Design review of a minibinder against a Paracoccaceae monooxygenase

The target was a monooxygenase from unclassified Paracoccaceae, or possibly one domain of it.

Target sequence: MKKHFMCTHAFFDDDAKQAFEDASIGMTDRQIFEMMKGEKAEMLGHWRGNDDFFFCHWYAEDEDAIIDHLDKVGFNTLMNTLPNEMPIYMAHDKITDKTAEDMVKEN

Starting binder sequence: NALRAQIFFQKLFAAPAREAGISQKEESRWLKRFVELAQVYEAEEAFEELKDYVRRESGSPEAEDFLKRLREAMREHEEELEEAFRERRRR

The predicted pose of the binder on its target:
């Protein structure tokens, strides 16, 4: 059963940040989401500014599945990742009519 | 702020983890534990608790080397570390 995680990714240094940006230059959002989709873990959101960290929303079996997929695509050489499970997930395009309490009980 | 403190901890772990050769899964788990410990302990106590946790989970030479390198990194960045703990500790 997959769960929702908010992951914080911190680049090791400015060179790692640049390498990440270079590796993704010219990739569309469709291509990025296709790359970040595996059997046990898939990325559902990505938020990045100009700082030495960024956030991704992962839907995965566990934290290890996230780390394994990031290793597969080569990103663990550039950054480390702190996954935080979020038992309450609400999105404007995913209305469930469930309360936060309902969502906590289901997990 | 609390987010900057967390990012500081993530960066603090990066070189020690790579140099010691612990796995990315080990790094992630031990980092998460350290961030949790920072909510209730000062830096010295958080490190001792992390050390106990790591030793119960792993007895490898890589884990021991990681702990040595992390302690050295903590000493090297003492002022920033204390600020990060103040930002994370709840009281």

All structures and binding outcomes here were predicted in silico by a model, and none was measured.

The first step, K25R in the binder's second helix, left predicted binding about the same. K25 had rested against the target's D64 and I67 and formed a salt bridge with D68. Arginine gave up I67 but paired with both aspartates, apparently an even trade. The starting design remained the parent sequence, the best so far and the basis for the next edit.

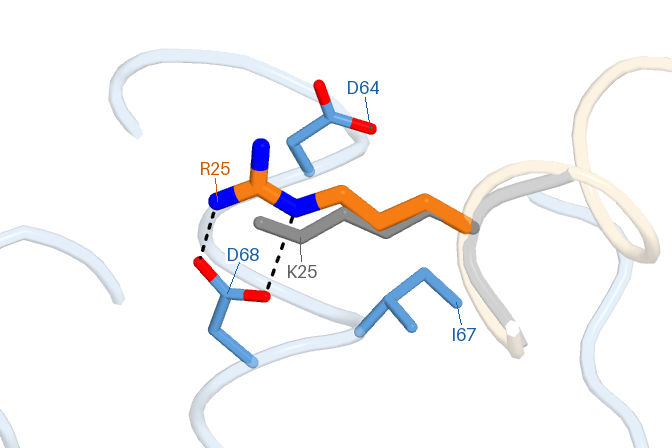
K25R beside target D64, I67 and D68, with the old side chain in gray, the new one in orange and target residues in blue. Here and below, any dashes link polar atoms that lie close in one sampled model; the text counts only contacts that most of the models share.

S28T, further along that helix, also ranked level with the parent sequence and was not kept. Serine had touched the target's I67 and hydrogen-bonded to the backbone of T81. Threonine lost both interactions and leaned on P83, which may have compensated.

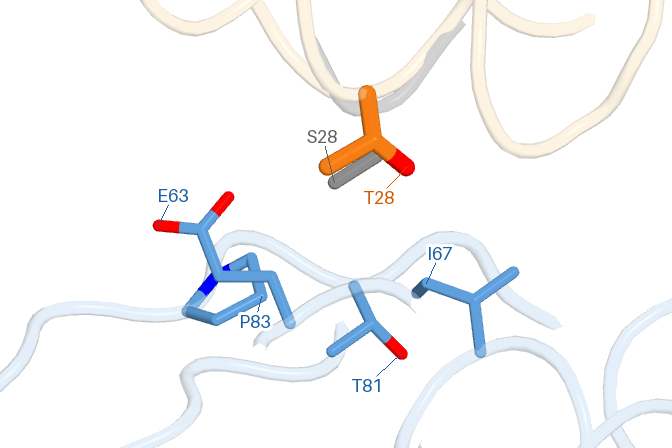
S28T with target E63, I67, T81 and P83.

K32H made no appreciable difference to predicted binding, so lysine stayed. On the second helix, K32 had formed a salt bridge with the target's E63, touched L82 and hydrogen-bonded to the backbone of P83. Histidine lost the salt bridge, kept the rest and added contact with N84, suggesting that the charge pair was dispensable.

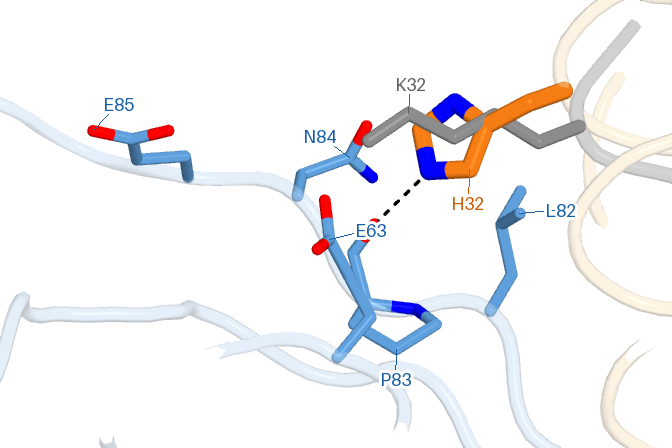
K32H with target E63, L82, P83, N84 and E85.

In the first helix, L3I ranked about the same and was set aside. Leucine had nestled against the target's F53 and F55, whereas isoleucine only grazed F55. The ranking seemed tolerant of looser packing at this end of the helix.

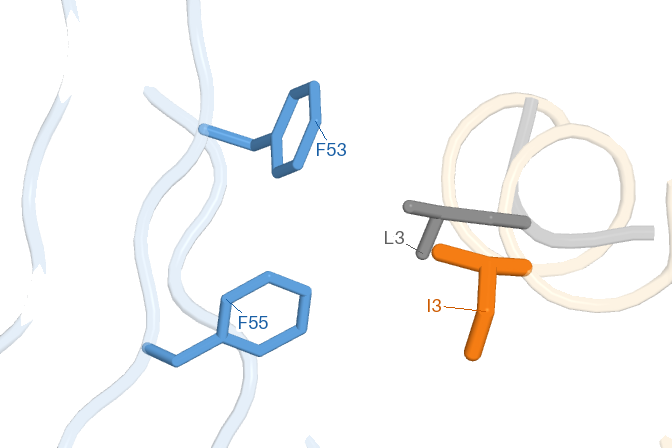
L3I with target F53 and F55.

K32V was predicted to impair binding. Valine touched the target's L82 and P83 but had no polar group for the E63 salt bridge or the hydrogen bond to P83's backbone. Since histidine had managed without the salt bridge, the hydrogen bond was the likelier reason for the drop.

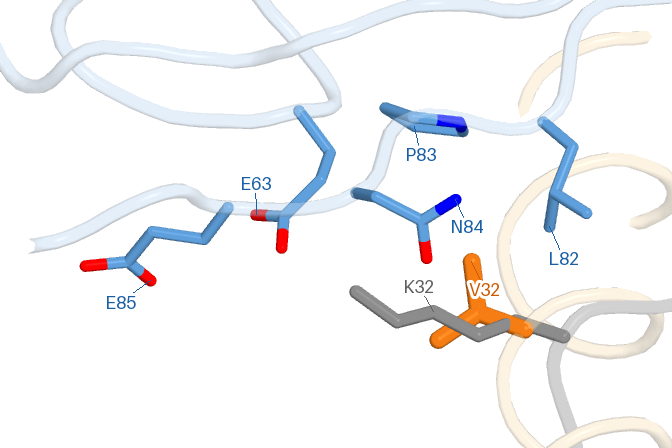
K32V with target E63, L82, P83, N84 and E85.

F34L was predicted to boost binding, and this design became the parent sequence. Neither phenylalanine nor leucine at this second-helix position made lasting contact with the target, so the contacts did not explain the gain. A change in the binder's own packing was one possibility.

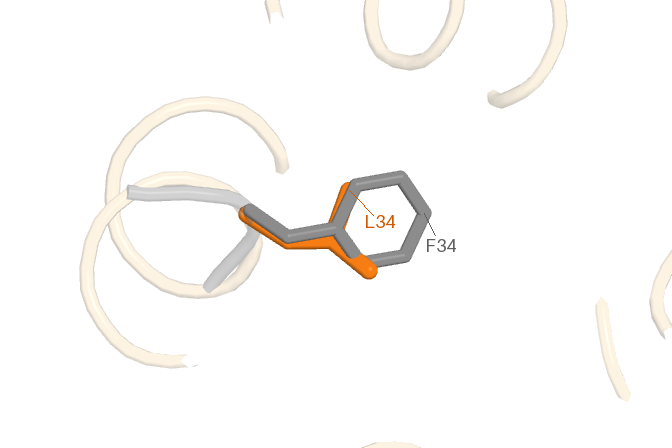
F34L, with no target residue near enough to be drawn.

With Q6N in the first helix, the binder was predicted to bind more weakly than the new parent sequence. Glutamine had hydrogen-bonded to the target's T8 and lain against L82. Asparagine, a methylene shorter, kept only the L82 contact and probably could not reach T8. Nearby, the binder's R4 lost its salt bridges to the target's D51 and D52.

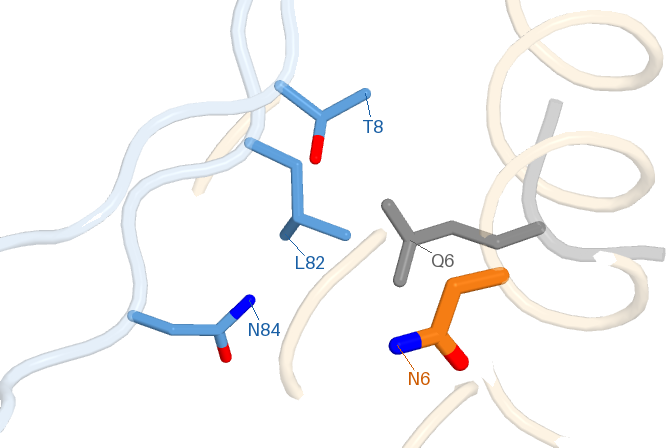
Q6N with target T8, L82 and N84.

K32F ranked worse. Phenylalanine settled against the target's L82 but lost the interactions with E63 and the P83 backbone. As with valine, nonpolar contact seemed a poor substitute for the hydrogen bond that lysine and histidine supplied.

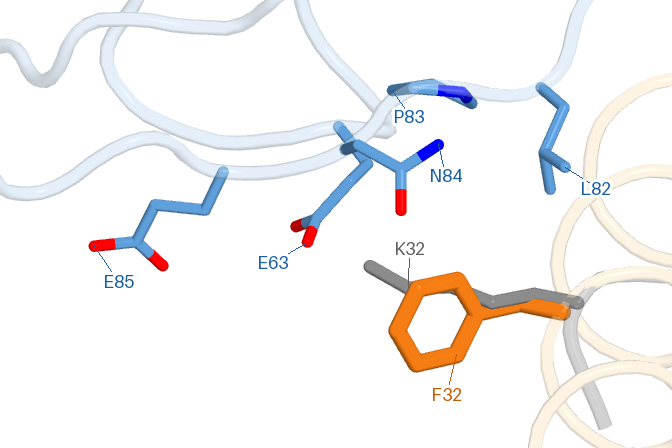
K32F with target E63, L82, P83, N84 and E85.

K25E was predicted to diminish binding sharply. Glutamate still touched the target's D64, but it lost I67 and put a negative charge near D68, where lysine had made a salt bridge. Arginine had shed I67 without penalty, so repulsion from this acidic patch was the more plausible cause.

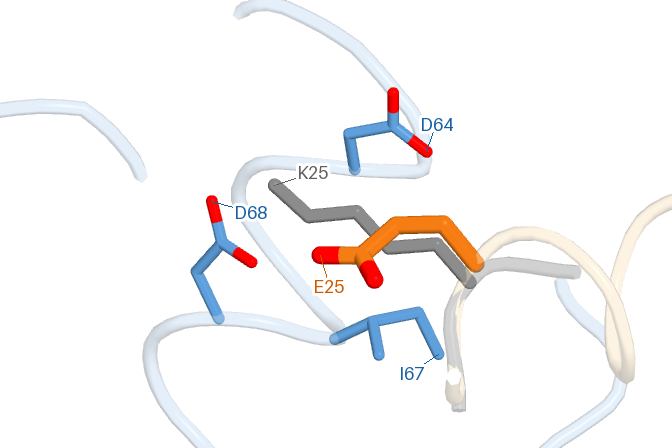
K25E with target D64, I67 and D68.

R18E, in the first helix, ranked below the parent sequence. Arginine had lain against the target's F12, while glutamate found no stable partner. Arginine's long chain and flat, positively charged tip suit an aromatic ring, and losing that contact probably mattered.

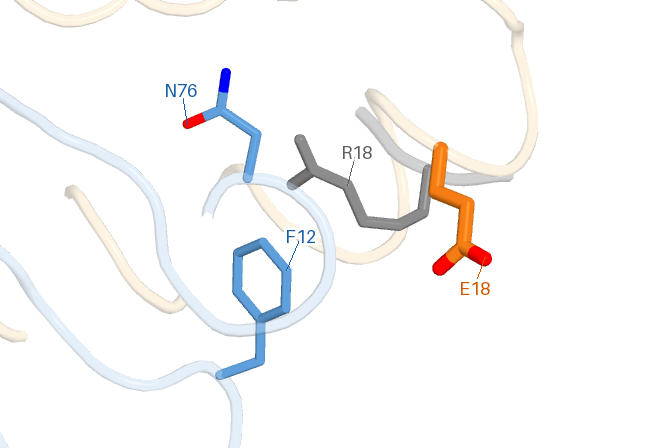
R18E with target F12 and N76.

K25R, now tried alongside F34L, again left predicted binding essentially unchanged. Arginine once more exchanged contact with the target's I67 for a salt bridge to D64 while holding the one to D68. Either positive side chain seemed to serve, and lysine was retained.

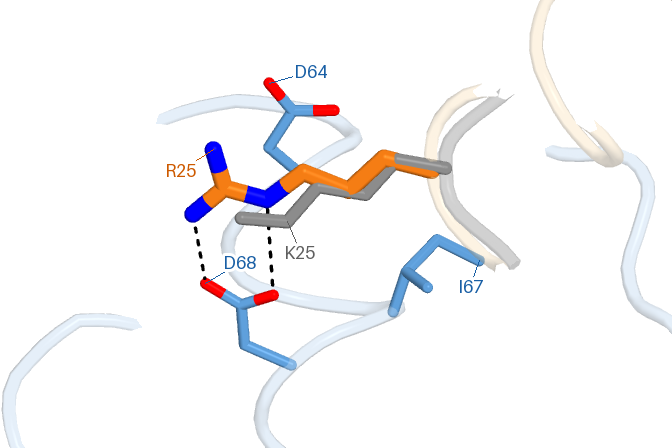
K25R with target D64, I67 and D68.

Q24V in the second helix was predicted to weaken binding. Glutamine had touched the target's N76, and valine touched both N76 and I67. However, the binder's R29 lost its salt bridge to the target's D64, and the binder's L3 and R4 lost contacts too. The branched, nonpolar side chain may have shifted how the binder sat.

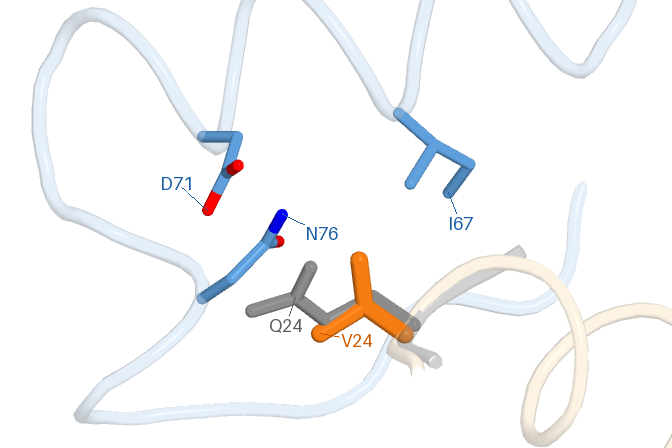
Q24V with target I67, D71 and N76.

L31Y ranked far worse. Like leucine, tyrosine at this second-helix position rested on the target's L82, but the contacts around it rearranged. The binder's Q6 left L82, and its Q10 moved onto L82 and lost a backbone hydrogen bond to the target's N80. The larger ring probably crowded the space between the helices and the target.

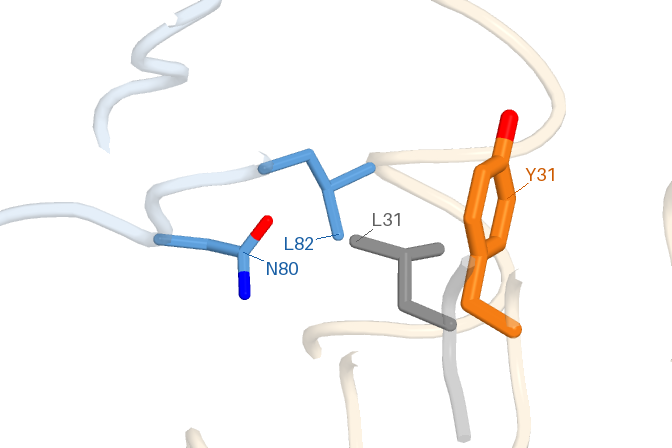
L31Y with target N80 and L82.

Predicted binding fell steeply with Q10E in the first helix. Glutamine had touched the target's A10, and its side chain had hydrogen-bonded to N80 and the backbone of T8. Glutamate lost those bonds, bonding instead to T8's side chain and touching L82, while the contact with A10 and the binder's backbone bond to N80 survived. An amide can both donate and accept hydrogen bonds, whereas a carboxylate only accepts, which likely explained the loss.

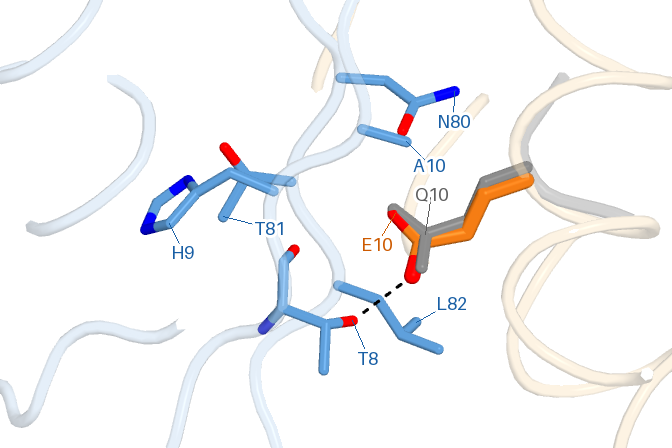
Q10E with target T8, H9, A10, N80, T81 and L82.

R18N was predicted to impair binding severely. Asparagine made no sustained contact in place of arginine's with the target's F12, and the binder's E27, S28 and R29 also lost interactions. Because this neutral residue fared even worse than glutamate, losing the long arginine seemed more important than acquiring a negative charge.

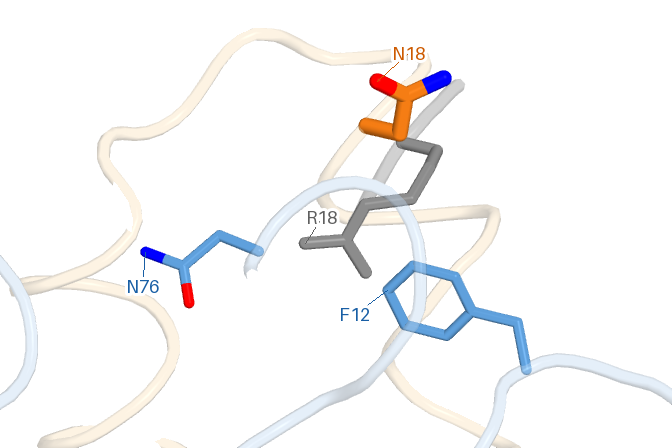
R18N with target F12 and N76.

With Q24S, the binder was predicted to bind more tightly, and the edit joined F34L in the parent sequence. Serine touched the target's N76 just as glutamine had, so the contacts offered no clear explanation. A small polar residue may simply have fitted more easily.

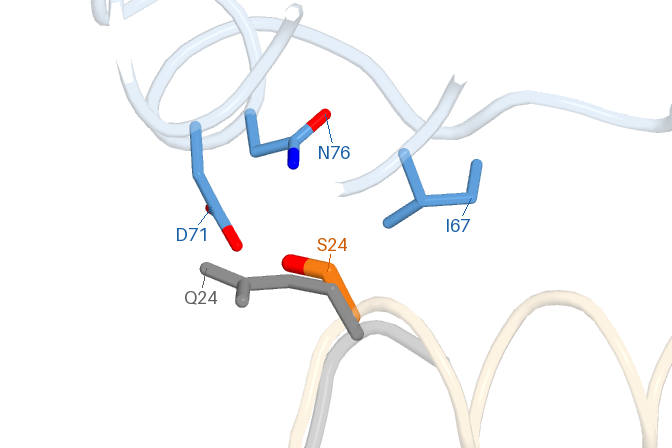
Q24S with target I67, D71 and N76.

S24I ranked far below this parent sequence. Isoleucine added contact with the target's I67 to that with N76, but the binder's S28 lost I67, its R29 lost D64 and its V35 lost L82. The pattern echoed valine and suggested that a branched hydrophobic residue here unsettled the second helix.

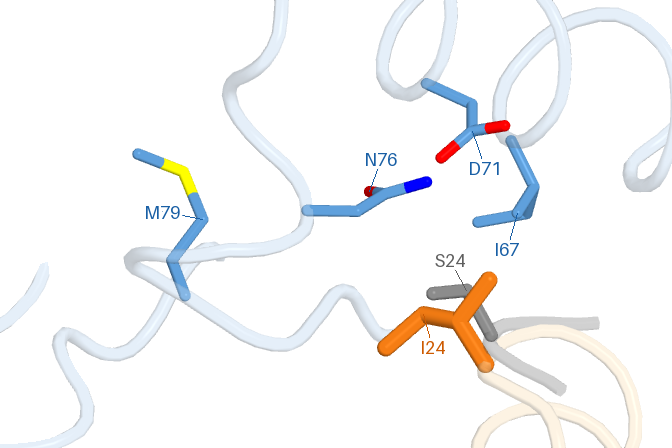
S24I with target I67, D71, N76 and M79.

Q10T was predicted to bind much more weakly. Threonine touched the target's T8 and A10 and kept the backbone bond to N80, but glutamine's side-chain bonds to N80 and the T8 backbone disappeared. The binder's Q6 also lost its bond to T8. Together with glutamate, this suggested a need for both glutamine's reach and its amide.

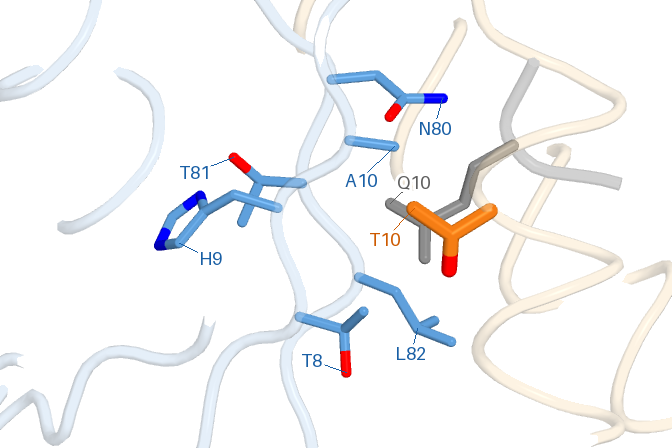
Q10T with target T8, H9, A10, N80, T81 and L82.

F13H in the first helix was predicted to diminish binding and was not kept. Phenylalanine had only brushed the target's N80, and histidine made no persistent contact. So small a change hardly explained the result, though the more polar ring may have disturbed packing within the binder.

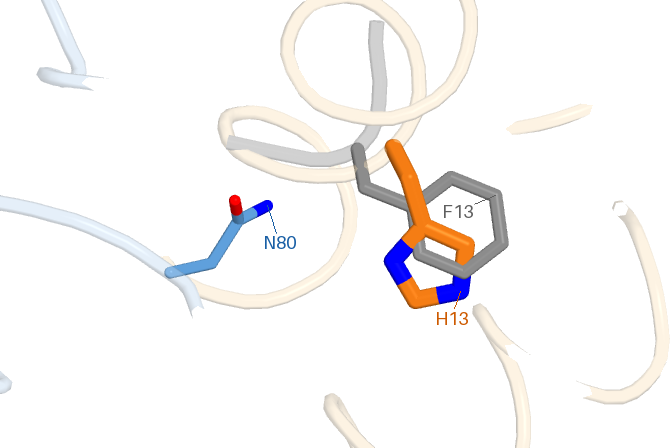
F13H with target N80.

The best design overall carried F34L and Q24S. It ranked better than the start, and its interface was modelled with confidence.

Final binder sequence: NALRAQIFFQKLFAAPAREAGISSKEESRWLKRLVELAQVYEAEEAFEELKDYVRRESGSPEAEDFLKRLREAMREHEEELEEAFRERRRR

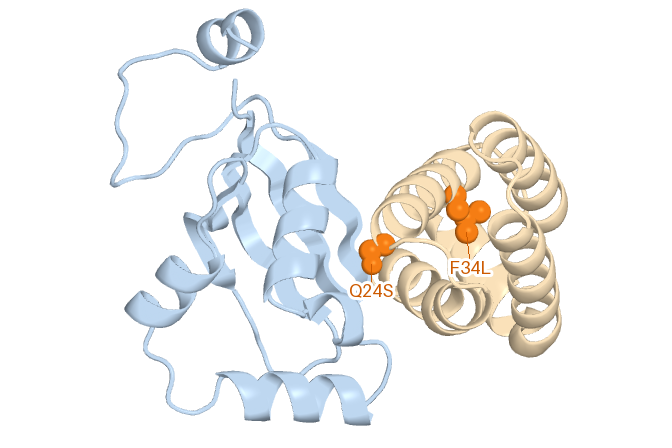
The final complex, with the target in pale blue, the binder in pale orange and side chains that differ from the start as orange spheres.

On the binder's first helix, the predictions favored glutamine at positions 6 and 10, bonding to the target's T8 and, from position 10, N80. They also favored arginine at 18 against the target's F12, and phenylalanine over histidine at 13. In the final model, the binder's L3 and I7 covered the target's F53, its R4 paired with D51 and D52, and its K11 paired with D52. Of these four positions only 3 was varied, and it tolerated isoleucine.

On the second helix, the predictions favored a small polar residue at 24 beside the target's N76, a positive charge at 25 facing D64 and D68, leucine at 31 against L82, and a hydrogen-bond donor at 32 for the P83 backbone. Position 28 accepted serine or threonine, and leucine was preferred to phenylalanine at 34, away from the target. The binder's E27, R29 and V35 met the target's N80, D64 and L82 respectively, but went untested. The predictions disfavored a negative charge at 25, branched hydrophobic residues at 24, a bulky ring at 31, nonpolar residues at 32, and shorter or acidic replacements for the glutamines and arginine at 6, 10 and 18 wherever these were tried.